Mutations in a nanobody directed at 4-carboxymuconolactone decarboxylase

The nanobody covers a largely helical surface of 4-carboxymuconolactone decarboxylase from Desulfurella, where aliphatic and aromatic side chains lie among charged and polar ones. All structures and binding outcomes here are computed, and none rests on experiment.

Target sequence: MRPNMIKNAHDLILDMEKNFSDINNKSENKGKVFQDFLDEVFKDSHLDAKTKALIGVALSVQKQCKWCITYSVNLALKNGATKEEIHEAGWVAVALGGFSAYTYMQILAKSLNDLTK

Starting nanobody: QVQLQESGGGLVQAGGSLRLSCTTSGFFGSQLDMSWFRQAPGEEREFVGAIDAPGGSTYYADSVKGRFTISRDNAKNTFYLQMNSLKTEDTAVYYCAASVVYNRDYYGEDEWDYWGQGTQVTVSS

Folding the sequences together gives this model.
């Protein structure tokens, strides 16, 4: 029996933490500045952090970026988004991105299942 | 990797106060869920409290509710445990723990991916 073809989302996020820490440690201040920029963009403002995280879910599905989808689903959950809201953000991407965005709903669905079990 | 370092432990008289700090490093800094656990000699680690990502909710064990307050300062990558009205029963090694992954069960120590080394808190009568 073949193992799961898509890595567990929990492990993916831990890998991101490790690998980006390694990259940033070798990159002077570039990584830290980017982290600070991300923090500034995604904090509560005219749009709250949950809303911005859901926008990130839609954008990542449209961008067809597996890492970004898992990252954004995790961020949305941490900011109180429901599974239903996260699914709907993905469907907005499908509505505008067509079948290629639809295929990346598989990554969104797996990320949700892995992170909410 | 996320690295966690506790500080601020020490000896304090019952009824007194103490503030523990936990400094963090790593890529996901502001997205860390953070908790405090404690362990008295011969006992299992027990949950003290948690704070989810910035602007998030706080959670406390019944034994410390109303006496302990968790807070965070993202600009300093630091989490705090303010302990007031300390009792001799609060004597323990206090650990900060963090999770970058969404965490549904703050009370279980298996749900936390990163741990500090611990700081001793001793409450004398």
């Amino acid at each position: 029996m073949r193992p799961n073809m898509i890595k567990n989302a929990h492990d993916l996020i831990l890998d991101m933490e490790k690998n980006f820490s390694d990259i940033n440690n070798k990159s002077e201040n570039k990584g830290k500045v980017f982290q600070d920029f991300l923090d500034e963009v995604f904090k509560d403002s005219h749009l709250d952090a949950k809303t911005k995280a859901l926008i990130g879910v839609a954008l990542s599905v449209q961008k067809q970026c597996k890492w970004c989808i898992t990252y954004s689903v995790n961020l949305a959950l941490k900011n109180g988004a429901t599974k239903e809201e996260i699914h709907e953000a993905g469907w907005v991407a499908v509505a505008l991105g067509g079948f290629s965005a639809y295929t990346y709903m598989q990554i969104l669905a797996k990320s949700l299942n892995d992170l909410t079990k | 990797q996320v690295q966690l370092q506790e500080s601020g432990g020490g000896l304090v008289q019952a009824g007194g106060s103490l503030r523990l700090s936990c400094t963090t490093s790593g890529f996901f800094g502001s997205q860390l869920d953070m908790s405090w656990f404690r362990q008295a000699p011969g006992e299992e680690r027990e949950f003290v409290g948690a704070i989810d990502a910035p602007g998030g909710s706080t959670y406390y064990a019944d034994s410390v509710k109303g006496r302990f307050t968790i807070s965070r300062d993202n600009a300093k990558n630091t989490f705090y445990l303010q302990m007031n009205s300390l009792k001799t029963e609060d004597t323990a090694v206090y650990y900060c723990a963090a999770s970058v992954v969404y965490n549904r069960d703050y009370y279980g120590e298996d749900e936390w991916d990163y741990w500090g080394q611990g700081t001793q808190v001793t409450v004398s009568s």

In the binder's CDR1 loop, Phe27 and Phe28 lie against target residues including Met16, Phe20 and Tyr71, while Asp33 forms a salt bridge with target Lys78. CDR3 reaches from target His10, Ile13 and Leu14 across to Asn74, Leu77 and Lys78. Every mutation is in the binder, and each variant is built from the current lead, the best design so far.

Under Tyr102 to Met, predicted affinity holds about steady. In CDR3, tyrosine rests against target Leu77 and Lys78 and makes a backbone hydrogen bond to target Asn74. Methionine keeps only the Leu77 contact, suggesting that a flexible nonpolar chain can stand in for the ring. The starting design remains the lead.

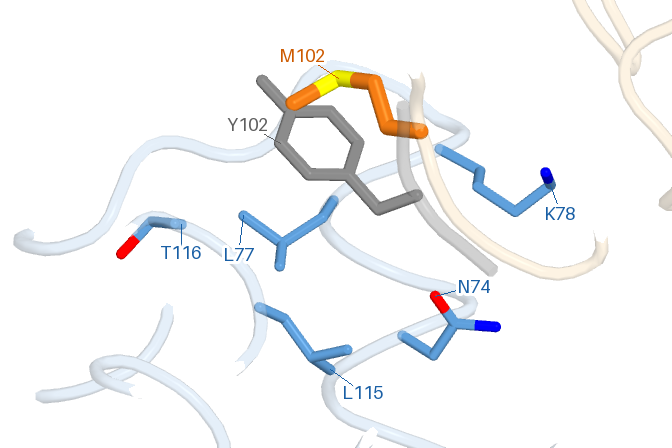
Tyr102 to Met near target Asn74, Leu77 and Lys78, with the old side chain gray, the new one orange and target residues blue. Dashes in these pictures mark polar contacts in a single prediction; the discussion ignores those that don't recur across predictions.

The binder carrying Val100 to Leu is predicted to outperform the current lead. This CDR3 residue retains its contacts with target Ile13 and Asn74, and now also reaches target Glu17 and makes a backbone hydrogen bond to target Lys78. The longer side chain probably fills the space better. Leu100 is carried forward.

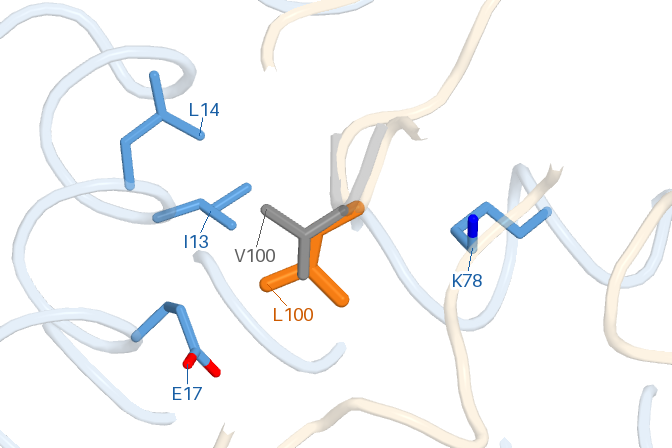
Val100 to Leu near target Ile13, Glu17 and Lys78.

Set against the current lead, the variant with Pro54 to Trp and Asp113 to Met is computed to bind more weakly. In CDR2, tryptophan trades proline's contact with target Asn79 for Phe42 and Leu75. In CDR3, methionine still touches target Leu14 but loses aspartate's hydrogen bond to target His10. Either mutation could be responsible, and neither is kept.

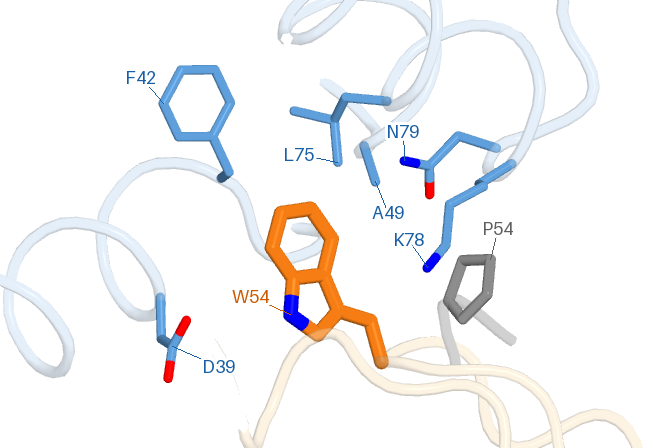
Pro54 to Trp near target Phe42, Leu75 and Asn79.

The variant with Pro54 to Ala and Gly55 to Arg is expected to bind better. Alanine preserves the contact with target Asn79, while arginine grazes target Asn79 and Gly80, where glycine had no lasting partner. Binder Ser99 also gains a backbone hydrogen bond to target Lys78. The pair enters the lead together.

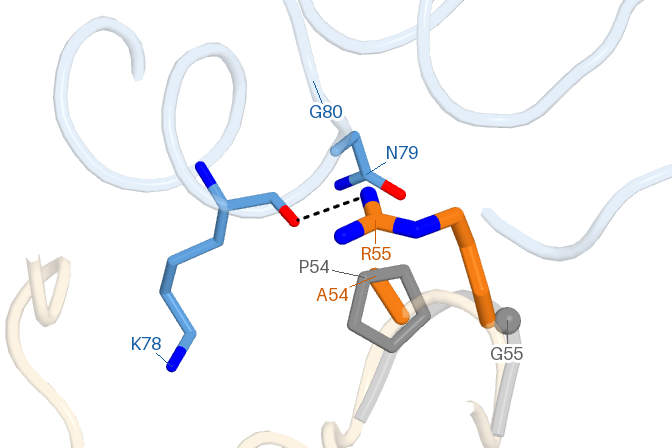
Pro54 to Ala and Gly55 to Arg near target Lys78, Asn79 and Gly80.

Under Phe28 to Tyr and Tyr114 to Phe, predicted affinity falls sharply. Residue 28 loses target Met16 and Phe20 and its backbone hydrogen bond to target Glu17, whereas residue 114, in CDR3, stays against target Leu14. A hydroxyl may suit the nonpolar surroundings of residue 28 poorly, though the pairing leaves this unproven. Both are dropped.

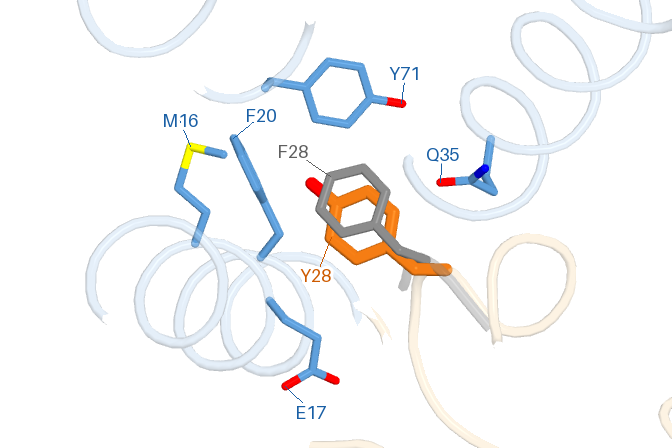
Phe28 to Tyr near target Met16, Glu17, Phe20 and Tyr71.

Carrying Ala54 to Tyr and Tyr102 to Met, the binder underperforms the current lead in the prediction and is set aside. Tyr54 extends beyond target Asn79 to Leu75 and Lys78, but binder residues 99 and 102 lose their backbone hydrogen bonds to the target. Since Met102 alone was tolerated earlier, bulk at position 54 is the likelier cause.

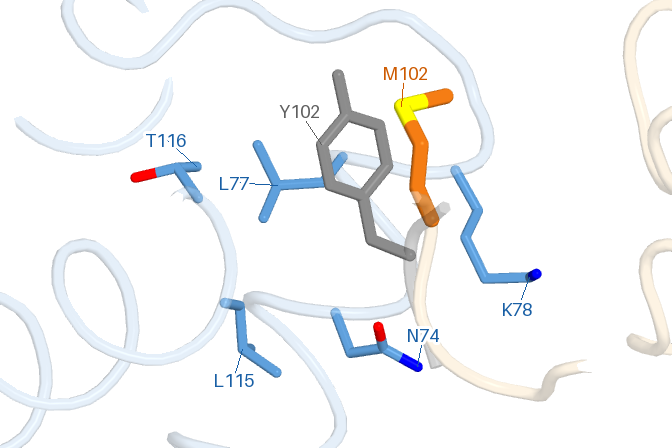
Tyr102 to Met near target Asn74, Leu77 and Lys78.

Compared with the current lead, the variant with Gly108 to Ser and Glu111 to Gly is modelled to bind more tightly. Neither CDR3 position makes a persistent contact with the target before or after, so the contacts do not explain the gain. Both mutations are carried forward.

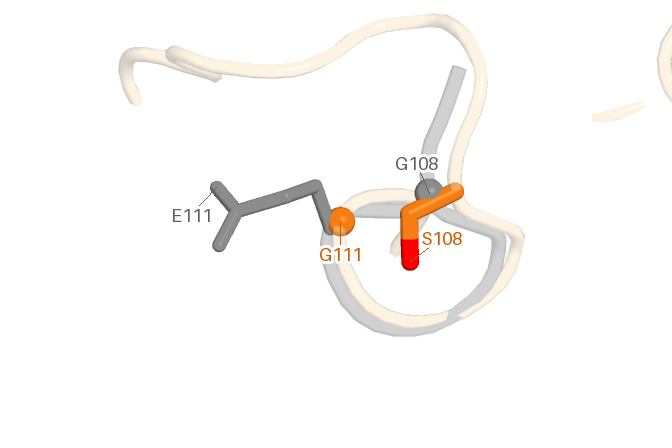
Gly108 to Ser and Glu111 to Gly, with no target residue near enough to draw.

The variant with Val101 to Trp and Tyr102 to Val is expected to bind far worse. Residue 101 still meets target His10, Ile13 and Leu14, and residue 102 still meets target Leu77 and Lys78, but its backbone bond to Asn74 disappears. Binder Phe27 also loses packing. Redistributing bulk in CDR3 may shift the whole nanobody. The lead is unchanged.

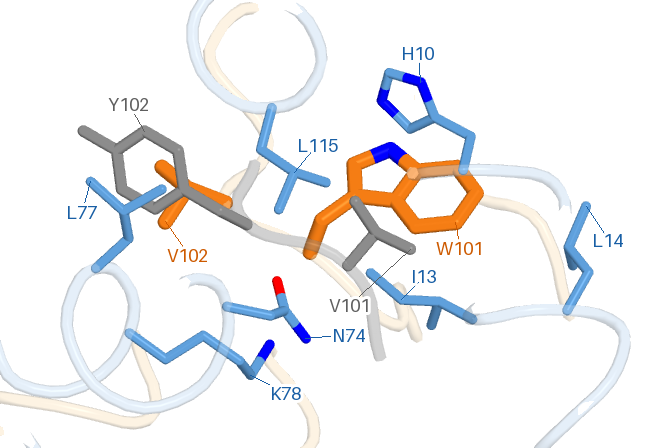
Val101 to Trp and Tyr102 to Val near target His10, Ile13, Leu77 and Lys78.

Under Arg55 to Gly, predicted affinity goes down. The light touch on target Asn79 vanishes, as do the backbone hydrogen bonds from binder Gly26 and Phe27 to target Gln35. Arginine seems to contribute more than its slight contact suggests, perhaps because glycine leaves CDR2 more flexible. Arg55 stays.

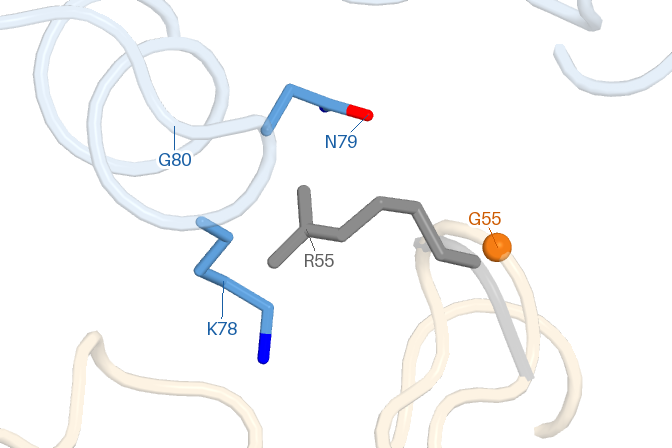
Arg55 to Gly near target Lys78, Asn79 and Gly80.

The binder carrying Gly26 to Asn and Gln31 to Tyr, both in CDR1, is predicted to fall short of the current lead. Asn26 loses the backbone bond to target Gln35 and only brushes target Glu17. Tyr31 exchanges a hydrogen bond with target Tyr71 for bonds to target Gln35 and Asp39, while binder Phe27 leaves target Phe20. The new bonds apparently fail to compensate, and the pair is discarded.

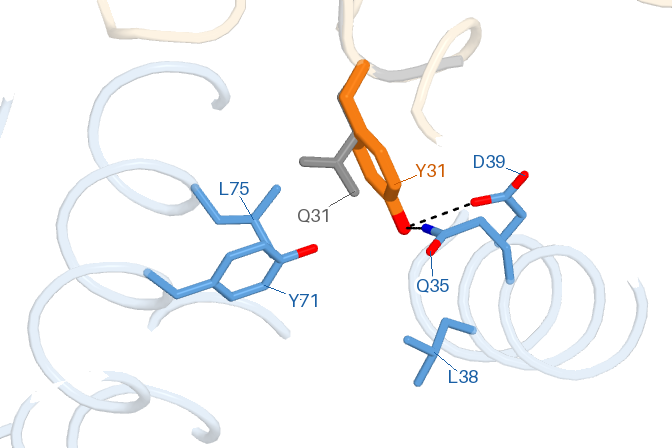
Gln31 to Tyr near target Gln35, Asp39, Tyr71 and Leu75.

Against the current lead, the variant with Ser99 to Arg and Tyr102 to Asn is computed to bind much more weakly. Arg99 loses serine's backbone bond to target Lys78 and finds no stable partner. Asn102 keeps target Lys78 but gives up Leu77 and Asn74, plausibly because a short amide covers a leucine poorly. Either loss in CDR3 could matter, and neither mutation is retained.

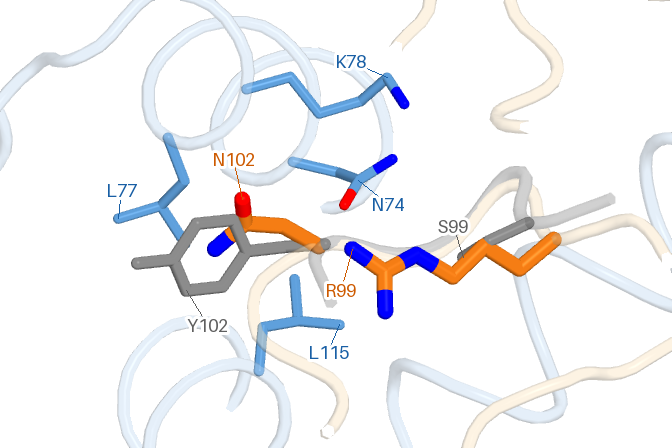
Ser99 to Arg and Tyr102 to Asn near target Asn74, Leu77 and Lys78.

The variant with Phe27 to His and Asp113 to Thr is expected to bind worse. Phenylalanine lies against target Phe20, Asn24, Phe34, Gln35 and Leu38, whereas the more polar histidine touches only target Ser21 and Asn24 and loses the backbone hydrogen bonds. Threonine forfeits the bond to target His10. Both may contribute, and the lead stands.

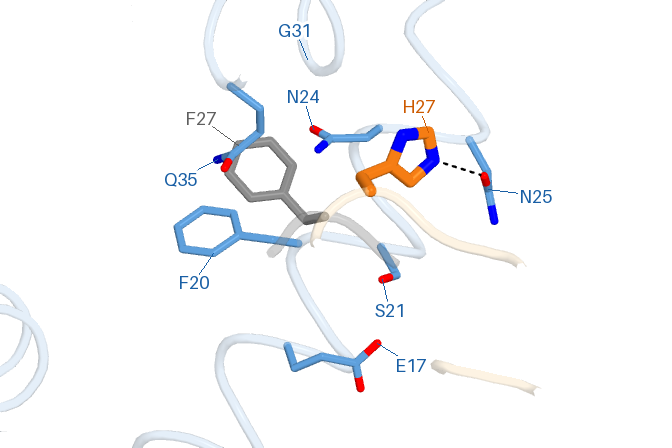
Phe27 to His near target Phe20, Ser21, Asn24 and Gln35.

Under Leu100 to His and Tyr114 to Ile, predicted affinity drops steeply. Histidine keeps the backbone bonds but leaves target Ile13, and isoleucine does not hold tyrosine's contact with target Leu14. CDR1 loses backbone bonds as well. Uncovering this aliphatic patch is a plausible cause, and both mutations are rejected.

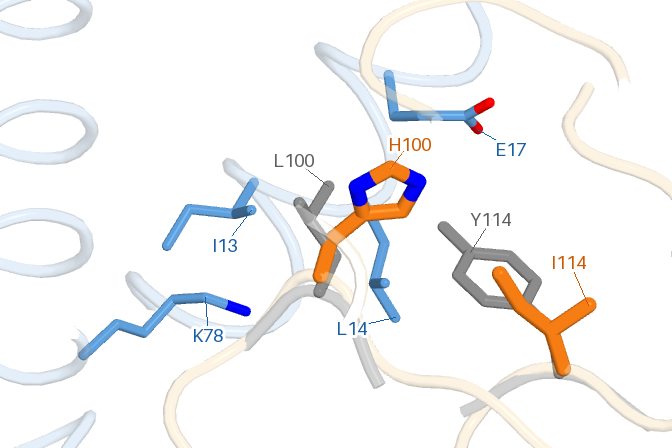
Leu100 to His and Tyr114 to Ile near target Ile13, Leu14 and Glu17.

Carrying Tyr102 to His and Asp113 to Ser, the binder falls far behind the current lead in modelled binding. Histidine retains target Asn74 and Leu77 but loses Lys78. Serine merely skims target His10 and Leu14, without aspartate's hydrogen bond. Binder Phe27 and Phe28 also lose their backbone bonds to target Glu17, suggesting a wider disturbance. Neither mutation is kept.

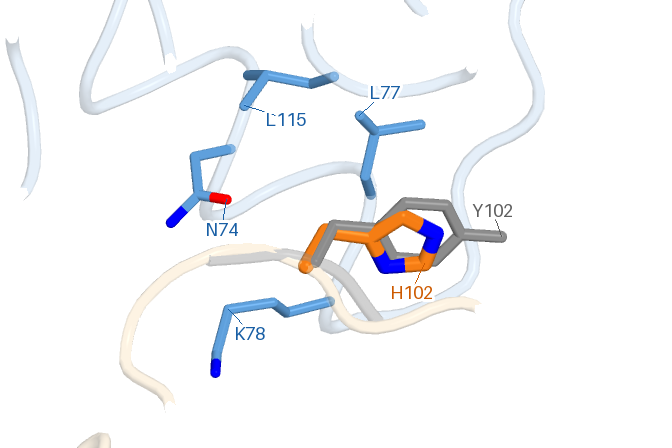
Tyr102 to His near target Asn74, Leu77 and Lys78.

Set side by side, the Tyr102 to Phe variant and the current lead are predicted to bind about equally. Phenylalanine reproduces the packing against target Leu77 and Lys78 and the backbone bond to target Asn74, so the hydroxyl appears dispensable. The lead retains Tyr102.

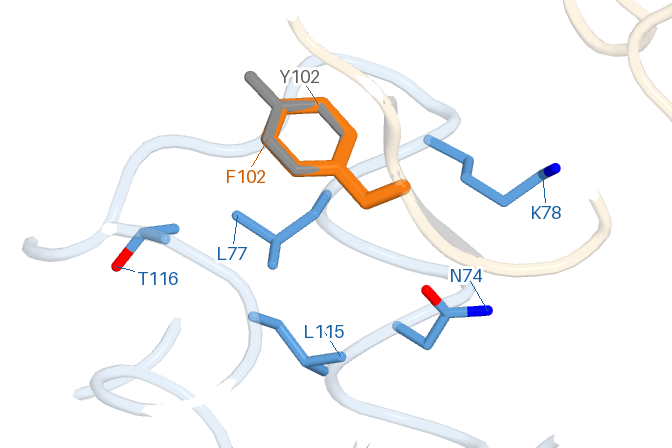
Tyr102 to Phe near target Asn74, Leu77 and Lys78.

The variant with Phe28 to Trp and Tyr102 to Gln is expected to bind far worse. Tryptophan keeps phenylalanine's packing partners and adds target Ile13, but loses the backbone bond to target Glu17. Glutamine replaces tyrosine's contacts with a hydrogen bond to the backbone of target Leu77. Crowding at position 28, lost packing at 102, or both may be responsible, and the pair is dropped.

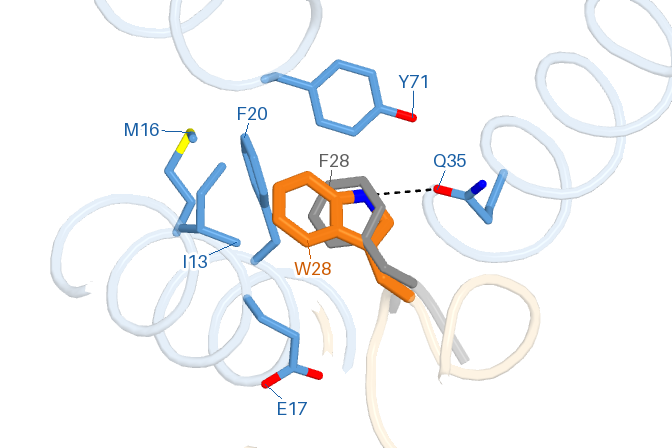
Phe28 to Trp near target Ile13, Met16, Glu17, Phe20 and Tyr71.

The best design overall combines Pro54 to Ala, Gly55 to Arg, Val100 to Leu, Gly108 to Ser and Glu111 to Gly. It is predicted to bind far better than the starting nanobody, with a confidently modelled interface.

Final sequence: QVQLQESGGGLVQAGGSLRLSCTTSGFFGSQLDMSWFRQAPGEEREFVGAIDAARGSTYYADSVKGRFTISRDNAKNTFYLQMNSLKTEDTAVYYCAASLVYNRDYYSEDGWDYWGQGTQVTVSS

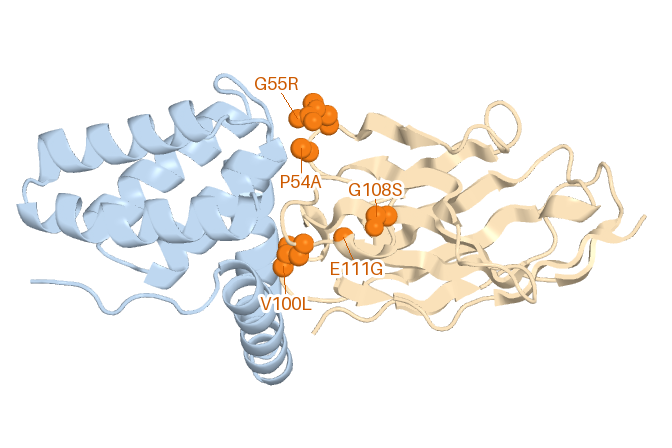
The whole final complex, with the target pale blue, the binder pale orange and side chains that differ from the start as orange spheres.

For this target, the predictions favor nonpolar packing by CDR1 and CDR3 with the backbone hydrogen bonds intact. On the binder, that means phenylalanines at 27 and 28 around target Phe20, leucine at 100 against target Ile13, and Val101 and Tyr114 over target Leu14. Binder position 102 accepts tyrosine, phenylalanine or methionine against target Leu77. Polar links complete the interface, from binder Gln31, Asp33 and Asp113 to target Tyr71, Lys78 and His10, respectively. At the margins, the predictions favor a small residue at binder position 54, arginine over glycine at 55, and Ser108 together with Gly111.

They disfavor large aromatics at binder position 54, histidine at 27 or 100, a larger or hydroxylated ring at 28, valine or smaller polar residues at 102, added bulk at 26, 31, 99 or 101, and replacement of Asp113. These cautions come from paired mutations, so each is an inference about its position.